The site considered here, on an archaeal 3-beta hydroxysteroid dehydrogenase, poses a problem of mixed chemistry. Its helices and loops present small aliphatic side chains interspersed with aspartate and glutamate, so a binder must cover nonpolar surface amid carboxylates that are costly to strip of water.

Target sequence: MDTDAIETVFVAGASGDTGRHLLRLLDRRVPTVRALTRSAERTPELRSLGADEVVVDDLLDPDGDDLAGALADTDVVLSAVGSDATDVLGSGPYVDGEGTVALLEAAVDAGVAAFVMESAIGVGDEPASRLATAFDVAIRPLQAAKATAEAAIRDADVRHTILRPGVLTNGPRTDTASVAEPGAKLWGAVSRADVARLMAAAPVTDAAADRTFEVVSEPAFPDRSLSVDWRLPGRDDADVPVRTE

Starting binder, a nanobody: EVQLVESGGGVVQPGGSLRLSCAASGFKIIFPRMYWYRQAAGIERELIASITYLGRTYYVKSVKGRFTISRDNSENTMYLQMNSLRAEDTGLYYCAKIMRNEGRRPSGGRGVSLYWGQGTLVTVSS

Every structure and binding outcome below comes from computation, with none measured. Residues are numbered sequentially along each chain, not by an antibody scheme. Each round alters the parent sequence, meaning the best binder so far, and is judged against it.

## Round 1: R100K

In the binder's CDR3, R100 hydrogen-bonds to the backbone of target V112 and D157. Its replacement by lysine is predicted to be deleterious, and arginine stays.

Lysine merely rests against target D157. The binder shifts, and its R105 and S107 lose polar contacts with target D75, although its R104 gains a salt bridge there. Since charge is conserved, the likely loss is guanidinium's ability to span separate acceptors.

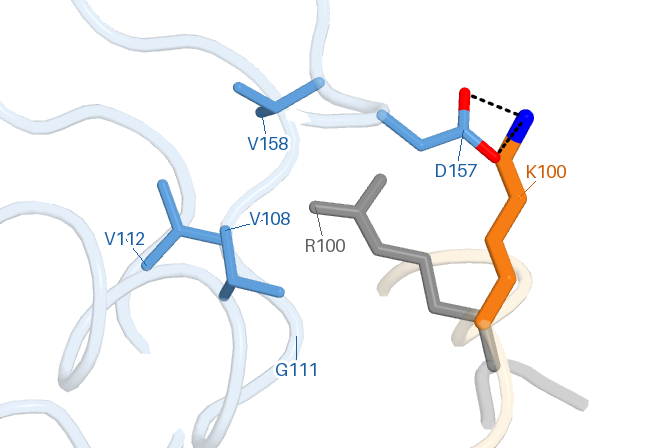
R100K near target V112 and D157, with the old side chain gray, the new one orange and target residues blue. Each close-up shows one of several predicted models, with close polar atoms joined by dashes; the text follows the consensus of the predictions, so the two can differ.

## Round 2: F31Y

F31 in CDR1 lies against target L104, E105, V108, D155 and A156. Adding a hydroxyl is expected to help, and F31Y enters the parent sequence.

Tyrosine contacts target A156 and D157 and hydrogen-bonds to the latter's backbone. The binder resettles, bringing its P32 onto target V108 and A156, while its Y53 and R100 give up side-chain hydrogen bonds. The new bond and packing plausibly outweigh those losses.

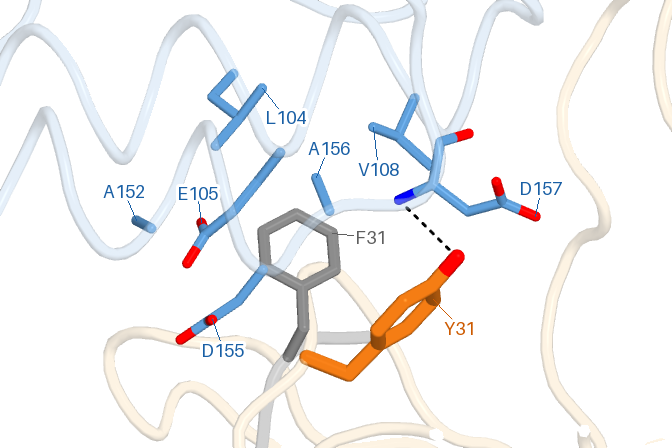
F31Y among target L104, E105, V108 and D155 to D157.

## Round 3: I98P

Proline replaces I98 of CDR3, a nonpolar partner for target V108. The change is predicted to be severely damaging and is discarded.

No reliable binding arrangement emerges. Proline removes the branched side chain and the backbone NH, so it may disturb both the contact and the base of the loop.

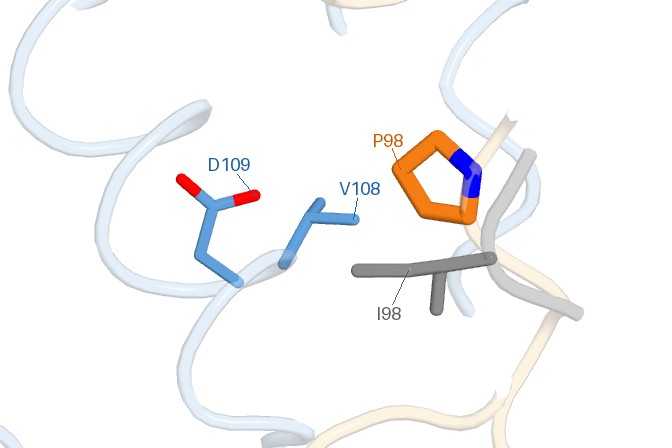
I98P beside target V108 and D109.

## Round 4: Y31W and L54M

Binder Y31 engages target A156 and D157, while L54 in CDR2 touches target V101, A102 and E105 and bonds to E105 through its own backbone. Together, the replacements are expected to hurt greatly, and neither is kept.

The complex cannot be modelled with confidence. A bulkier ring or a more flexible chain could be responsible, but their effects cannot be separated.

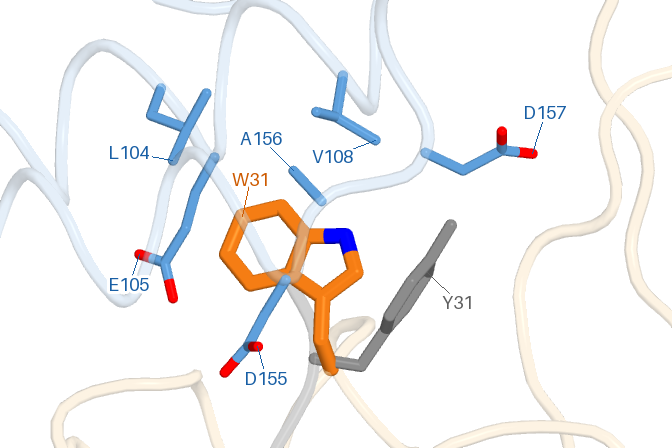
Y31W with target V108, A156 and D157.

## Round 5: Y53Q

Y53 in CDR2 covers target V101, E105 and A152, and its backbone hydrogen-bonds to E105. Glutamine here is predicted to be strongly deleterious, so the parent sequence stands.

The variant finds no convincing placement. Glutamine remains polar but probably cannot reproduce tyrosine's fit against the helices.

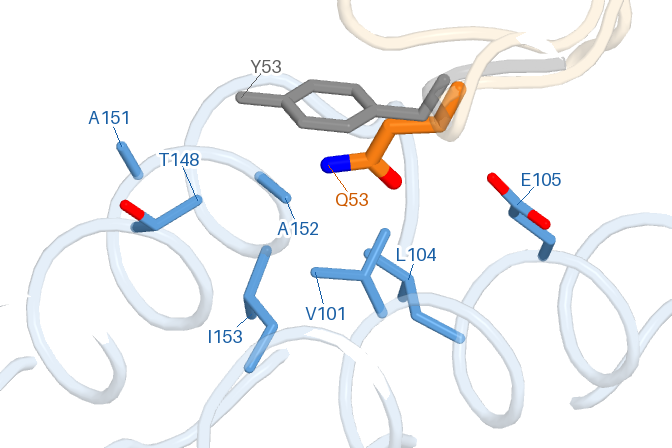
Y53Q laid onto the parent's pose, near target V101, E105 and A152.

## Round 6: Y53K

Lysine now replaces the same tyrosine, beside target V101, E105 and A152. The prediction is that this is highly damaging, and it is dropped.

The binding geometry becomes uncertain. A positive charge near the target's carboxylates apparently cannot compensate for losing the phenol group.

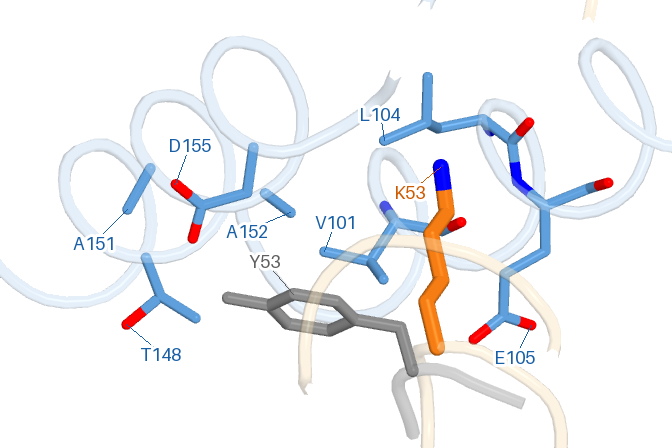
Y53K superposed on the parent's pose, with target V101, E105, A152 and D155.

## Round 7: R56L

R56 of CDR2 only grazes target P62. Leucine in its place is expected to hurt substantially, and arginine is retained.

No dependable complex results, which so slight a contact does not explain. Arginine might support the loop or provide longer-range attraction to the acidic surface.

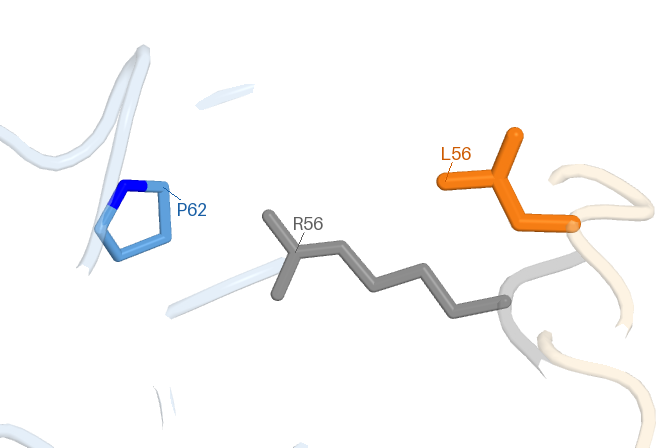
R56L next to target P62.

## Round 8: Y31L

Binder Y31, which touches target A156 and bonds to the D157 backbone, becomes leucine. This replacement is predicted to be very deleterious and is not adopted.

The model yields no trustworthy orientation. Phenylalanine and tyrosine both support a complex, suggesting that a ring of their size matters more than hydrophobicity alone.

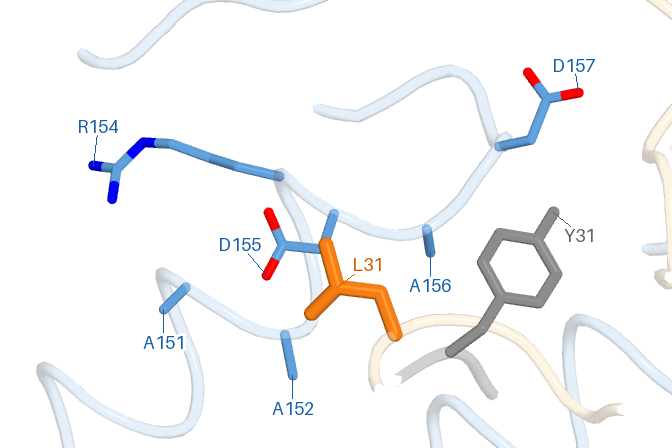
Y31L laid onto the parent's pose, beside target D155, A156 and D157.

## Round 9: Y53F

This replacement removes only the hydroxyl from the binder ring lying over target V101, E105 and A152. It is predicted to be severely damaging, leaving tyrosine in place.

A well-defined complex is lost. The parent's contacts do not explain why, since its hydrogen bond here uses the backbone, but an aromatic ring alone appears insufficient.

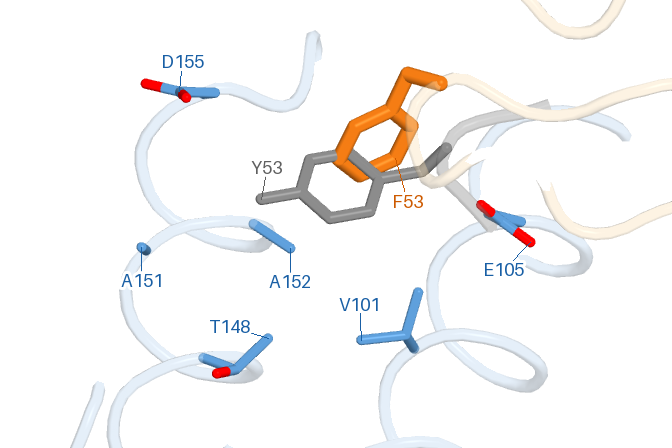
Y53F with target V101, E105, A152 and D155.

## Round 10: N101R and G109S

In CDR3, N101 has no consistent partner and G109 just brushes target D73. The pair of replacements is predicted to be beneficial, and both join F31Y in the parent sequence.

The new arginine forms a salt bridge with target D75, hydrogen-bonds to the G111 backbone and leans on A113. Serine remains marginal, and binder R100 and R105 lose packing against target V158 and D75, respectively. The contacts point toward arginine as the cause, though this round cannot isolate it.

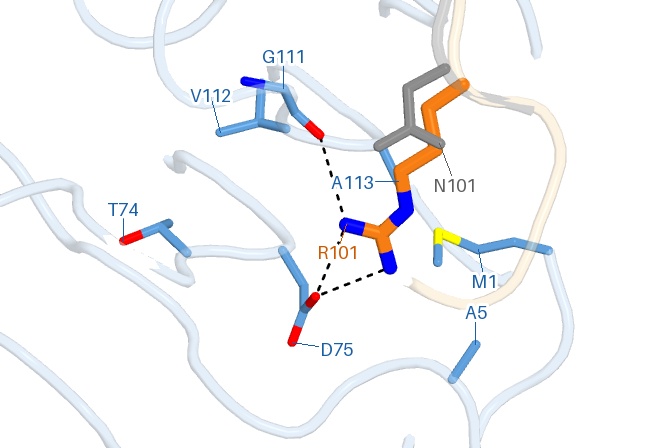
N101R near target D75, G111 and A113.

## Round 11: I30T and R33S

Within CDR1, I30 scarcely reaches target D155, whereas R33 lies against target D109 in a salt bridge. Replacing both is expected to hurt badly, so neither change is carried forward.

Threonine has no steady contact, and serine offers target D109 only a hydrogen bond. The binder moves, separating its K28 from target D155 and its Y31 from target A156. Lost charge pairing is a plausible cause, but neither replacement is tested alone.

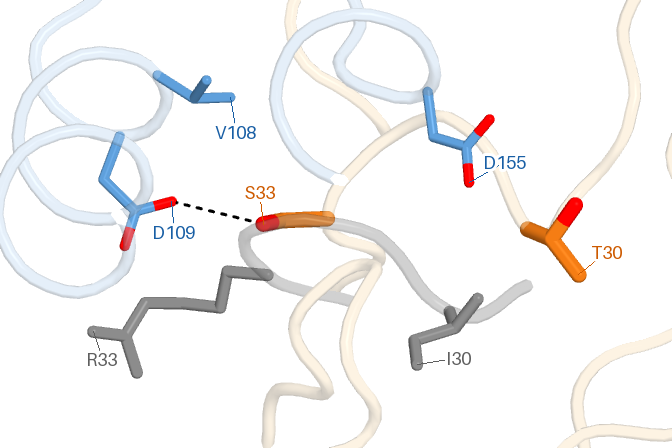
I30T and R33S with target V108, D109 and D155.

## Round 12: R110F

R110 in CDR3 makes glancing contact with target A110. Phenylalanine is predicted to be strongly deleterious and is rejected.

The ring settles on target A113 in a shifted complex. Binder Y53 and S109 gain hydrogen bonds, but its Y53 and L54 lose contacts with target E105, and its P32 leaves target L104. The new bonds seemingly fail to repay the disturbed helix contacts and lost charge.

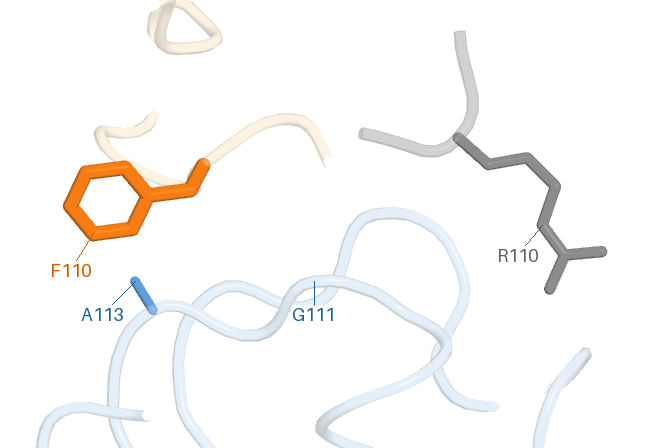
R110F near target G111 and A113, with the parent laid onto the new pose.

## Round 13: R101N

Binder R101, which engages target D75, G111 and A113, reverts to asparagine while binder S109 remains. The reversal is expected to hurt, so arginine is kept.

Asparagine again lacks a steady partner, although binder R100 regains target V158. This isolates a contribution from arginine, probably through its reach and charge.

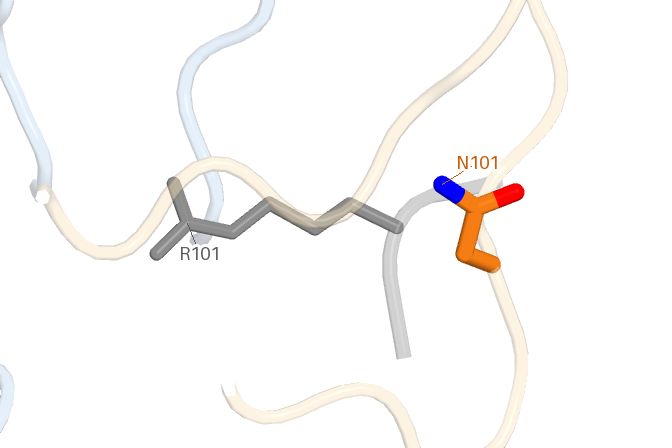
R101N, with the parent laid onto the new pose and no target residue close enough to draw.

## Round 14: P32W and R105E

P32 of CDR1 nestles against target L104, E105, V108 and A156. R105 of CDR3 touches target D73, pairs with D75 and bonds to the backbone of T74 and A110. The combined replacement is predicted to be highly damaging and is set aside.

No credible docking remains. Tryptophan may crowd the helices and glutamate may repel the target's aspartates, and either could suffice.

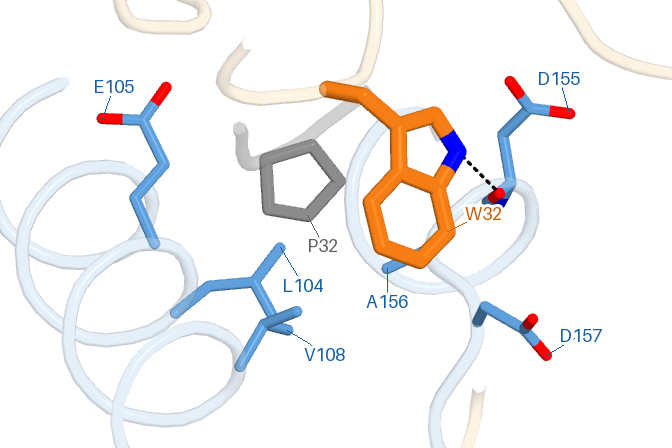
P32W among target L104, E105, V108 and A156.

## Round 15: Y53L

Leucine takes the place of binder Y53 over target V101, E105 and A152. It is expected to hurt greatly, and the parent sequence is unchanged.

The binder's position is left unresolved. With the glutamine, lysine and phenylalanine results, this suggests a need for ring and hydroxyl together.

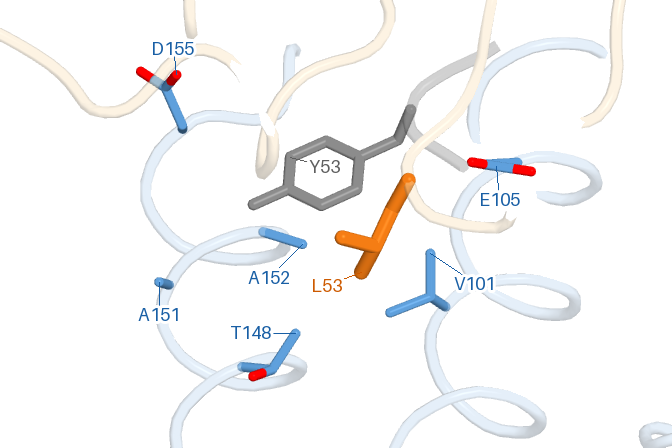
Y53L beside target V101, E105 and A152.

## What the target favors

The best design carries F31Y, N101R and G109S. Together they are predicted to be highly advantageous over the starting nanobody, with moderate confidence in the modelled interface.

Final sequence: EVQLVESGGGVVQPGGSLRLSCAASGFKIIYPRMYWYRQAAGIERELIASITYLGRTYYVKSVKGRFTISRDNSENTMYLQMNSLRAEDTGLYYCAKIMRREGRRPSGSRGVSLYWGQGTLVTVSS

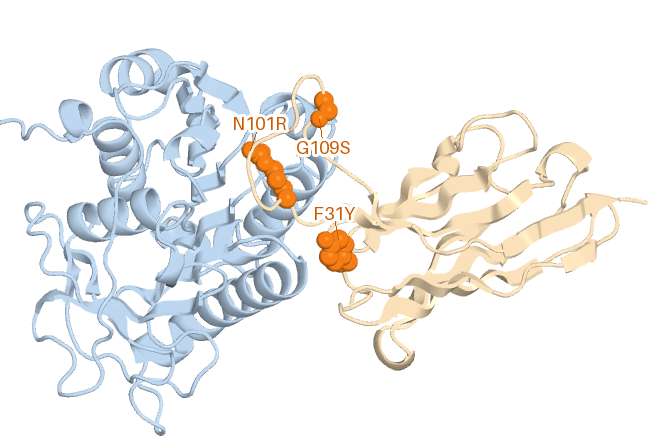
The final complex, with the target pale blue, the binder pale orange and side chains that differ from the start as orange spheres.

The predictions favor closely fitted packing on the helices from binder P32, Y53, L54 and I98. Tyrosine is preferred at binder position 53 and also at 31, where it hydrogen-bonds to the backbone of target A156 in the final model.

Around this patch, they favor long, positively charged side chains: binder K28 pairs with target D155, R33 with target D109, K97 with target D157, R100 with target D210, and R101 and R105 with target D75. Binder Y35 and T52 add hydrogen bonds to target D109 and E105, respectively. Of these positions, only 100 and 101 are tested singly, and both prefer arginine.

The predictions disfavor leucine at binder positions 31 and 56, proline at 98, phenylalanine at 110 and every tested substitute for Y53. Paired replacements argue more tentatively against tryptophan at 31 or 32 and against losing positive charge at 33 or 105. Even arginines that hardly meet this acidic surface appear worth keeping.